A phenylalanine stood out from the middle of a long helix on the target, and the starting design gathered several leucines around its ring. The target was a PAS domain-containing protein from Gammaproteobacteria, possibly just one domain of it, and the binder was a helical miniprotein of 66 residues. All structures and binding effects described here were computed, and none was measured.

Target sequence: MAETATQDSGFETVFRDSKDGLAIFKDGYFVDCNQSMLDLVGVSKREDFIGLTPFDFSPEFQYDGQSSADKGMQLIERCYNEGSVRFEWIHKKFNGEPFWTEVILTKMVLNGEVVVHANWRDISEKKDLELKIAEQKETFETLFNESLDGLGLNVTYNIVTNVLGGTIECRSEEGQGVEFLIGLHVKERA

Starting binder: DSIREILANLYEALQRLAEAGDEEALEEAEEEIEEKFEETDDEEAKILYQTLIEIAELMKELIRIQ

Backbone model:
């Protein structure tokens, strides 16, 4: 093919220039990838990536203790049956270092053949920040509850996981002080 | 009742962070929390406000990377 003969550079440009790791796999093997995928998994040459399987970059078990091979096969089957699937996954780099990804698998037909397009987005920084937020929230809850106990207040509150979700309920009424309403089931009381 | 006011202020600060939907809202909430941090002489309240400030900074960073 001449370098510009097809004039379909838009799809190739998106594939090549994506910051996410992109790959095509067919019949269980990688047949194409972009540079970002090579960088993501720590493989120097494209030819060293081609012919490997998605499971070459997975630990034996996922974060929930399920087998990567078993869980991965179910997700790939779901992709074939439903057309697309999106999930979070612990991959491992070529050197064995684990990292979190958001994976989108999409079934497609290229040149009359059924293939799967894989998008791997590194979410390690997101996971690290979420952990730090959870740790700081636990620190706040501990200190705040100790302050309430030290003051002899009979107040129960739930500020756990809902800071980001906006489901914390506490009411402050002028002249009445502060009331802490427990989560989903506590009505206000004066 | 300064103790009740401190607790109410801390809870309202937490609620502001929980309701913030973008980086600008988080910055505004953080600025108000920093003012409360500087205004109080209560050491325990300062630690609690500092913890909320750190949460706000982490939440802003999380938004930036998404």
């Amino acid at each position: 093919m001449a370098e510009t003969a097809t004039q379909d550079s838009g799809f190739e440009t998106v594939f090549r220039d994506s910051k996410d790791g992109l790959a095509i796999f067919k019949d269980g093997y990688f047949v194409d990838c972009n540079q970002s995928m090579l960088d993501l998994v720590g493989v120097s040459k494209r030819e060293d990536f081609i012919g490997l399987t998605p499971f070459d970059f997975s630990p034996e078990f996922q974060y929930d203790g399920q087998s990567s091979a078993d869980k991965g096969m179910q997700l790939i089957e779901r992709c074939y049956n439903e057309g697309s699937v999106r999930f979070e996954w612990i991959h491992k780099k070529f050197n064995g270092e684990p990292f979190w990804t958001e994976v989108i698998l999409t079934k497609m037909v290229l040149n009359g053949e059924v293939v799967v397009h894989a998008n791997w987005r590194d979410i390690s920084e997101k996971k690290d920040l979420e952990l730090k937020i959870a740790e700081q929230k636990e620190t706040f809850e501990t200190l705040f509850n100790e302050s309430l106990d030290g003051l002899g207040l009979n107040v129960t509150y739930n500020i756990v996981t809902n800071v980001l979700g906006g489901t914390i309920e506490c009411r402050s009424e002028e002249g009445q002080g502060v009331e802490f309403l427990i989560g989903l089931h506590v009505k206000e009381r004066a | 009742d300064s103790i009740r006011e401190i607790l109410a202020n801390l809870y309202e600060a937490l609620q502001r962070l929980a309701e913030a939907g973008d980086e600008e809202a988080l910055e505004e909430a953080e600025e108000e929390i920093e003012e409360k941090f500087e205004e109080t002489d209560d050491e325990e309240a300062k630690i609690l406000y500092q913890t909320l400030i750190e949460i706000a900074e982490l939440m802003k960073e999380l938004i930036r990377i998404q």

That phenylalanine was the target's Phe140. The binder's third helix ran along the target helix from Glu125 to Ser147, while its first helix covered the area around Phe140, Phe144 and Leu148. Every residue numbered above 100 below belongs to the target, and the rest belong to the binder. Each variant carried one mutation and was compared with the current lead, initially the starting design.

Mutating threonine 51 to isoleucine was predicted to boost binding. Both residues, on the third helix, lay against the target's Gln136 and Phe140, but isoleucine replaces a hydroxyl with more hydrocarbon, which probably suited the aromatic ring better. The binder also shifted: Ile55 reached Lys137, Met59 traded Leu164 for Ile133, and Leu48 left Phe144. This variant became the current lead.

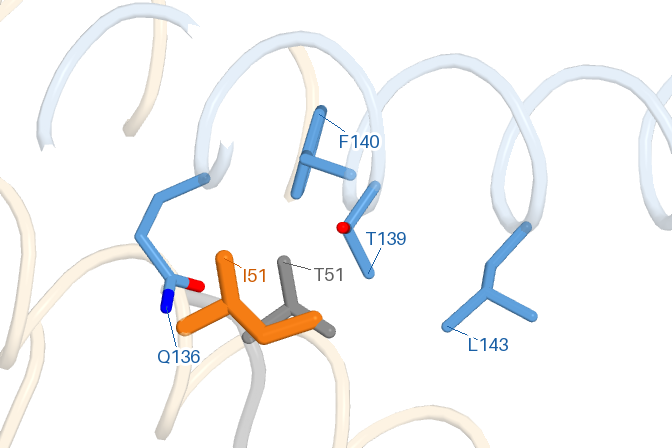
Threonine 51 to isoleucine, with the old side chain in gray, the new one in orange, and the target's Gln136, Thr139, Phe140 and Leu143 in blue. In every panel, a dashed line is a polar contact in that particular model; only those that persist from model to model count as bonds in the text.

Changing leucine 58 to phenylalanine gave a poorer predicted binder. Further along the same helix, leucine had rested on the target's Lys132 and Ile133. The ring kept both partners, but the pose moved, suggesting that a broad, flat side chain fitted less comfortably there.

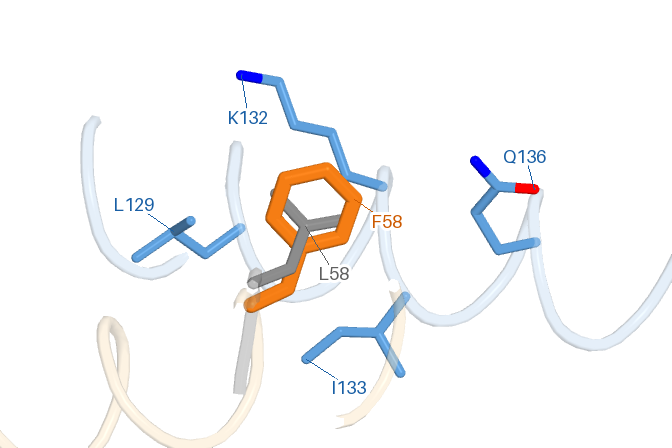
Leucine 58 to phenylalanine, beside the target's Leu129, Lys132, Ile133 and Gln136.

With leucine 52 to phenylalanine, predicted binding was much weaker. Leucine had sat against the target's Phe140, whereas the new ring only grazed it and the binder moved. Two aromatic rings can pack well together, but the space here apparently did not allow it.

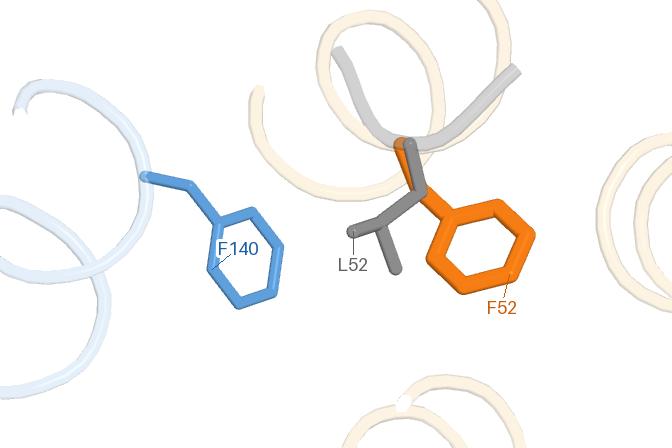
Leucine 52 to phenylalanine, with the target's Phe140.

Glutamate 54 to lysine left predicted binding about the same. A hydrogen bond to the target's Gln136 gave way to simple packing against it, and the binder's Glu61 no longer sat close to the like-charged Glu125. Either the hydrogen bond was worth little or the changes offset each other. The lead kept its glutamate.

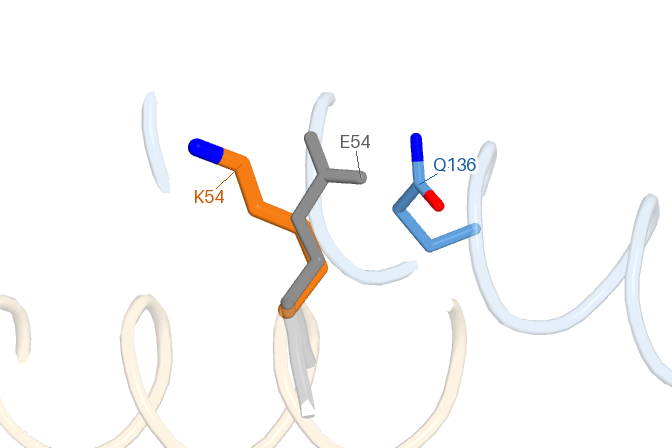
Glutamate 54 to lysine, next to the target's Gln136.

The variant carrying isoleucine 51 to alanine was a far poorer predicted binder. Alanine still touched the target's Phe140 but lost Gln136. In the shifted pose, Leu7 found Phe180 and Leu48 regained Phe144, without making up the loss. Taken with the threonine result, this suggested that position 51 needed a sizeable nonpolar side chain.

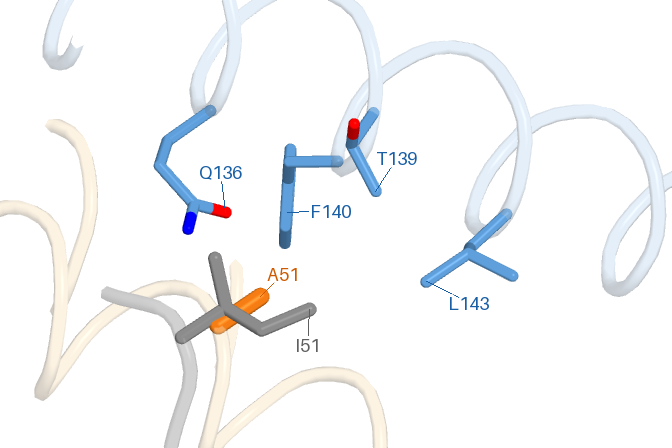
Isoleucine 51 to alanine, among the target's Gln136, Thr139, Phe140 and Leu143.

Mutating leucine 58 to glutamine was predicted to diminish binding. Glutamine still met the target's Lys132 and Ile133, although the pose changed. Its polar amide was probably a worse partner than leucine for an isoleucine and the hydrocarbon stem of a lysine.

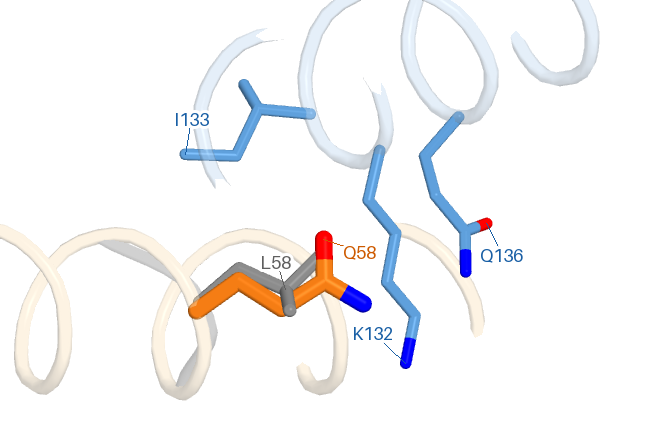
Leucine 58 to glutamine near the target's Lys132, Ile133 and Gln136, with the old binder laid onto the new pose.

Predicted binding fell sharply with leucine 52 to tyrosine. Tyrosine kept leucine's contact with the target's Phe140 and added Ile159. The binder was displaced, so that its first helix picked up Phe144, Ile182 and Glu141 while Ile55 lost Lys137. Since both aromatic replacements moved the pose and fared badly, excess bulk at 52 seemed the likely cause.

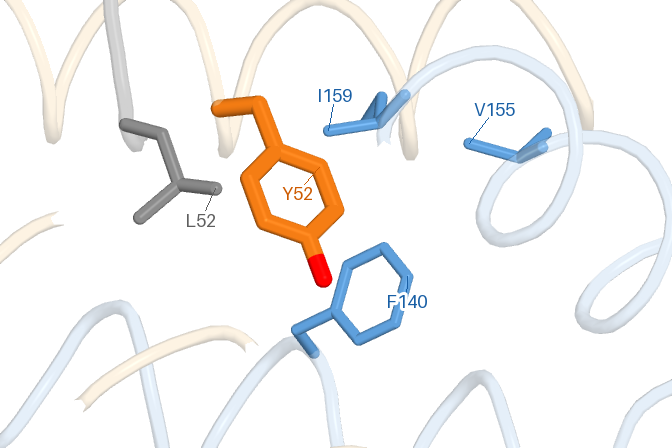
Leucine 52 to tyrosine with the target's Phe140, Val155 and Ile159, the old binder superimposed on the new pose.

Leucine 58 to valine made predicted binding much weaker. Valine retained the target's Lys132 and Ile133 and also touched Leu129. As the binder moved, Ile51 gained Thr139 and Ile55 lost Lys137. These contacts did not explain so large a drop, but valine is shorter than leucine and branches next to the backbone, which suits a helix less well.

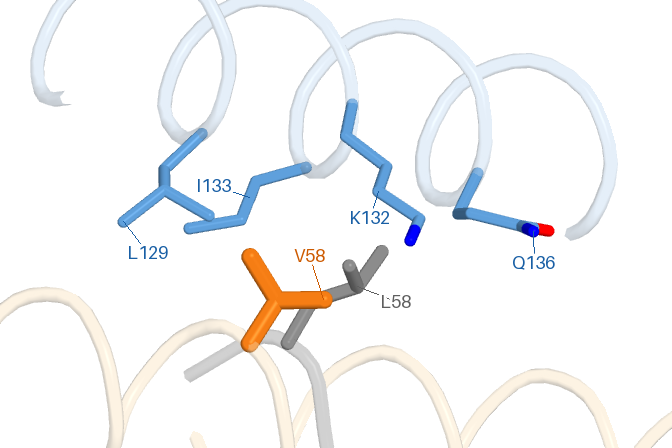
Leucine 58 to valine, facing the target's Leu129, Lys132, Ile133 and Gln136.

On the first helix, tyrosine 11 to arginine made no real difference to predicted binding. Tyrosine had only brushed the target's Phe144, while arginine lay against it. The pose adjusted, with Glu44 hydrogen bonding to Ser147 and Leu48 reaching Phe144, but these additions brought no net benefit, and the mutation was not kept.

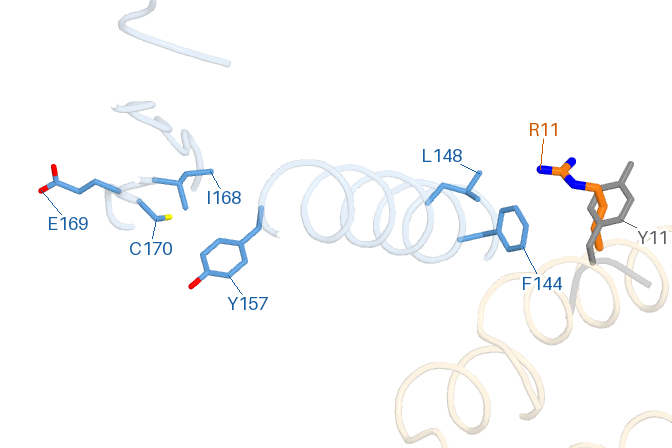
Tyrosine 11 to arginine, with the target's Phe144, Leu148, Tyr157, Ile168, Glu169 and Cys170.

Predicted binding held steady with leucine 7 to methionine. This first-helix leucine had contacted the target's Phe144, and the longer methionine extended to Ser147 and Leu148 as well. The position seemed to accept either nonpolar side chain, so leucine stayed.

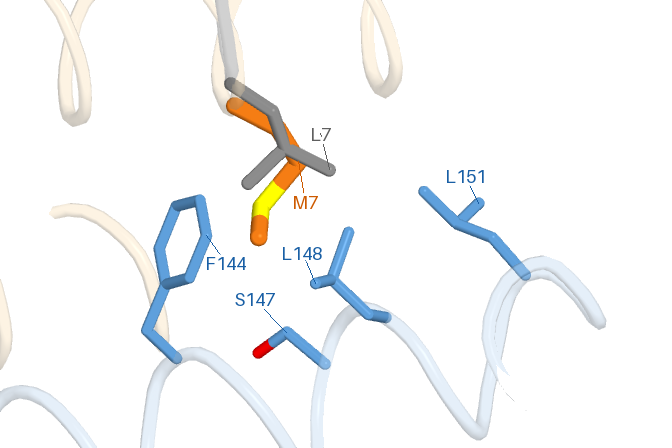
Leucine 7 to methionine, near the target's Phe144, Ser147, Leu148 and Leu151.

Glutamate 61 to tyrosine produced a poorer predicted binder. Late in the third helix, glutamate had leaned on the target's Leu129 while sitting near the negatively charged Glu125. Tyrosine removed that like-charge pairing, hydrogen bonded to Glu125 and packed against both residues. The local chemistry looked favorable and did not account for the result, though the accompanying shift in pose may have contributed.

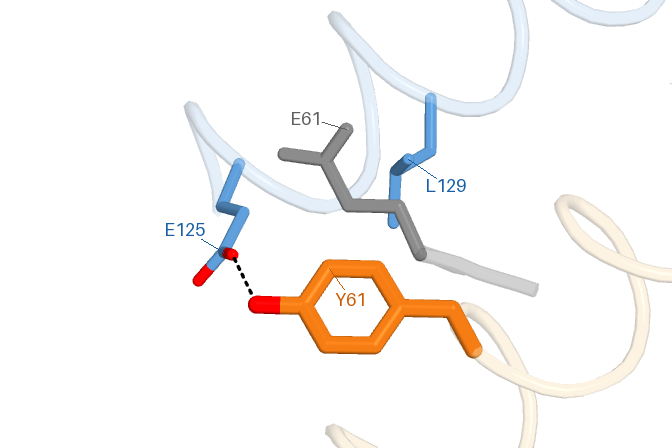
Glutamate 61 to tyrosine, beside the target's Glu125 and Leu129.

Changing leucine 58 to isoleucine was predicted to diminish binding greatly. Like valine, isoleucine added the target's Leu129 to Lys132 and Ile133 and moved the binder, and here Glu44 gained a hydrogen bond to Ser147. Isoleucine matches leucine in size and is similarly hydrophobic, so shape was the probable issue. The two replacements that branch beside the backbone cost more than either phenylalanine or glutamine.

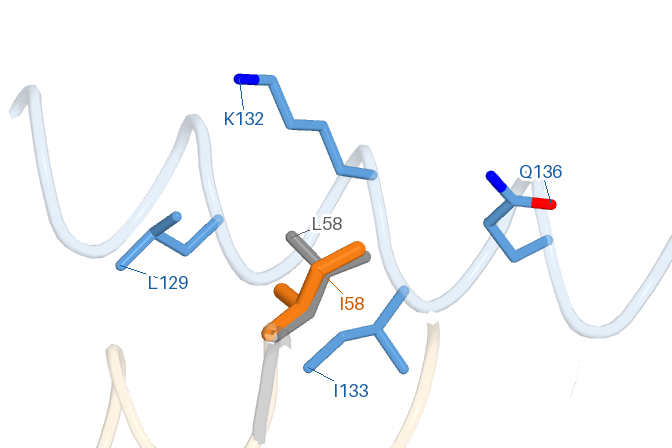
Leucine 58 to isoleucine with the target's Leu129, Lys132, Ile133 and Gln136, the old binder overlaid on the new pose.

With methionine 59 to serine, predicted binding was stronger. Methionine had pressed on the target's Ile133 from the third helix, and serine hardly reached it. The gains appeared elsewhere on that helix, where Ile47 met Val160, Leu48 recovered Phe144 and Ile51 added Thr139. Removing a long side chain may have let these residues settle more closely. This variant, carrying Ile51 and Ser59, became the current lead.

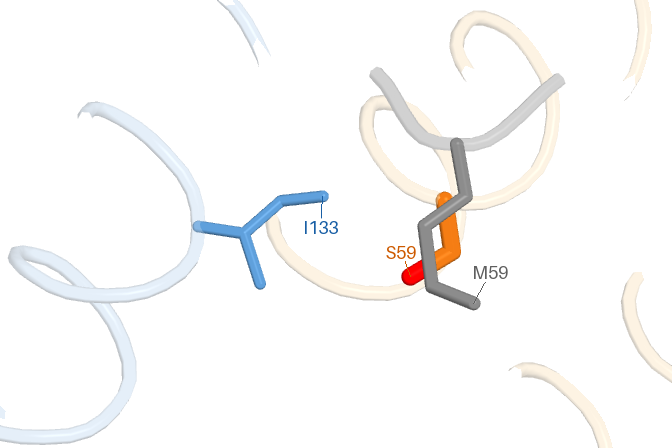
Methionine 59 to serine near the target's Ile133, with the old binder laid onto the new pose.

Leucine 48 to methionine yielded a comparable predicted binder. Both side chains covered the target's Phe140, Leu143 and Phe144, as might be expected of similarly sized nonpolar residues. The pose shifted, and Ile47 lost Val160, Ile51 lost Leu164, and Gln50 lost a hydrogen bond to the backbone of His185, all without evident cost. Leucine was retained.

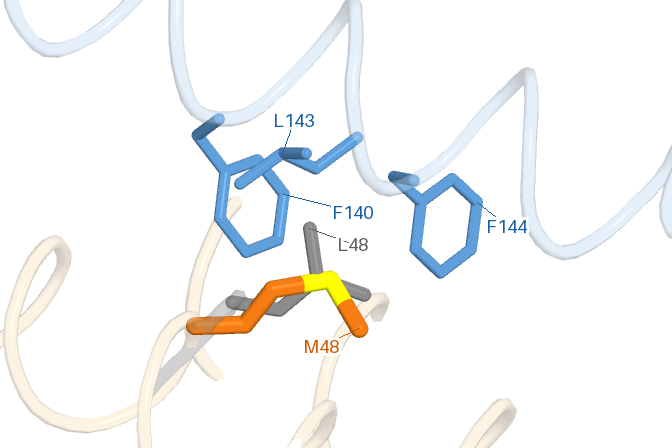
Leucine 48 to methionine, against the target's Phe140, Leu143 and Phe144.

Mutating leucine 14 to tyrosine left predicted binding essentially unchanged. In the current lead this first-helix leucine had no consistent target contact, whereas tyrosine lay across Lys137, Phe140 and Glu141 and hydrogen bonded to Glu141. As the pose changed, Leu10 gained Phe140 and Phe144 and Tyr11 gained Phe144, but Arg4 lost its hold on Phe144 and Leu7 left Phe140. One set of contacts apparently replaced another, and the lead stood.

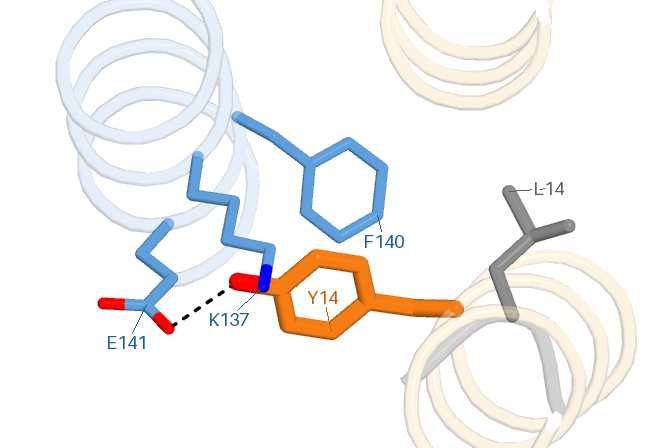
Leucine 14 to tyrosine with the target's Lys137, Phe140 and Glu141, the old binder superimposed on the new pose.

Isoleucine 65 to valine was neutral for predicted binding. At the tip of the third helix, the smaller residue still touched the target's Glu125, Lys126 and Leu129, so the extra carbon seemed dispensable. The distant contacts of Ile47 with Val160, Gln50 with His185 and Ile51 with Leu164 dropped out here too. The mutation was not carried forward.

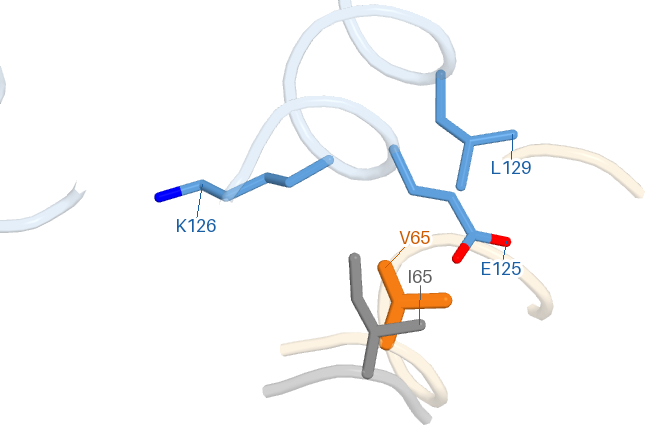
Isoleucine 65 to valine, by the target's Glu125, Lys126 and Leu129.

Predicted binding was similar after glutamine 15 to tyrosine. Neither residue did more than skim the target's Lys137 from the first helix, which probably left the ring little to contribute. The same contacts with Val160, His185 and Leu164 disappeared again, hinting that they were marginal. The lead kept glutamine.

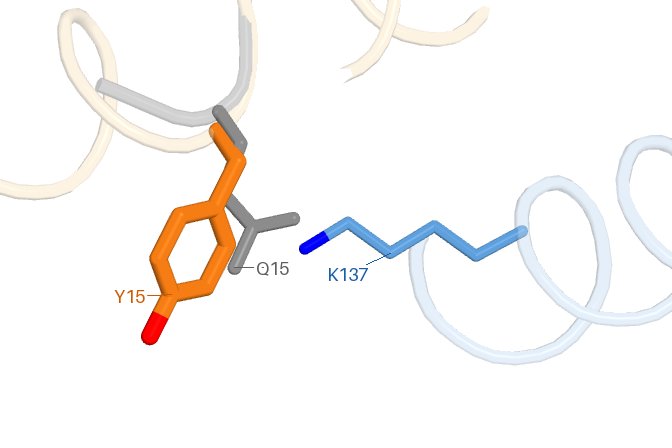
Glutamine 15 to tyrosine, with the target's Lys137.

Glutamate 43 to leucine neither boosted nor diminished predicted binding appreciably. At the start of the third helix, glutamate had scarcely met the target's Ile182, while leucine nestled against it and Leu148. Phe37 also gained Leu184, and Glu44 packed on Leu148 and hydrogen bonded to its backbone, while Ile47 lost Val160. The richer contacts gave no clear advantage, and the mutation was left out.

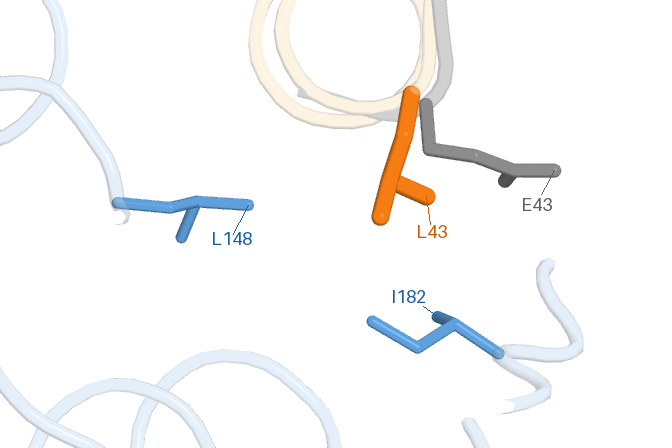
Glutamate 43 to leucine, near the target's Leu148 and Ile182.

The best design overall combined threonine 51 to isoleucine with methionine 59 to serine. It was a far better predicted binder than the start, and its interface was modelled with confidence.

Final binder: DSIREILANLYEALQRLAEAGDEEALEEAEEEIEEKFEETDDEEAKILYQILIEIAELSKELIRIQ

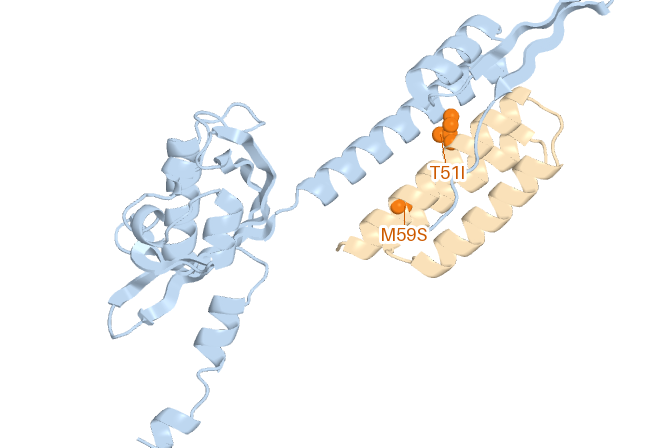
The whole final complex, with the target in pale blue, the binder in pale orange, and the side chains that differ from the start as orange spheres.

For this target, the predictions favored a well-fitted nonpolar stripe along the binder's third helix. Around the target's Phe140, that meant isoleucine at 51 over threonine or alanine, leucine at 52 over an aromatic ring, and leucine or methionine at 48. Against Lys132 and Ile133, leucine at 58 beat every replacement tried, especially valine and isoleucine. Next door at 59, small serine was preferred to methionine. Leu62 and either isoleucine or valine at 65 continued the stripe over Lys126 and Leu129.

Polar contacts bordered this stripe in the final model. The binder's Glu27, Glu30 and Glu57 formed salt bridges with the target's Arg189, and Glu54 with Lys187, while Arg4, Tyr11 and Gln50 hydrogen bonded to the Phe144 backbone, Glu141 and the His185 backbone, respectively. Their individual worth was not established. Positions 7, 11, 14, 15, 43 and 54 tolerated the mutations tried, and added contacts alone were a poor guide to improvement. The predictions argued mainly against rings at 52, 58 and 61, a small side chain at 51, and a polar amide or branching beside the backbone at 58.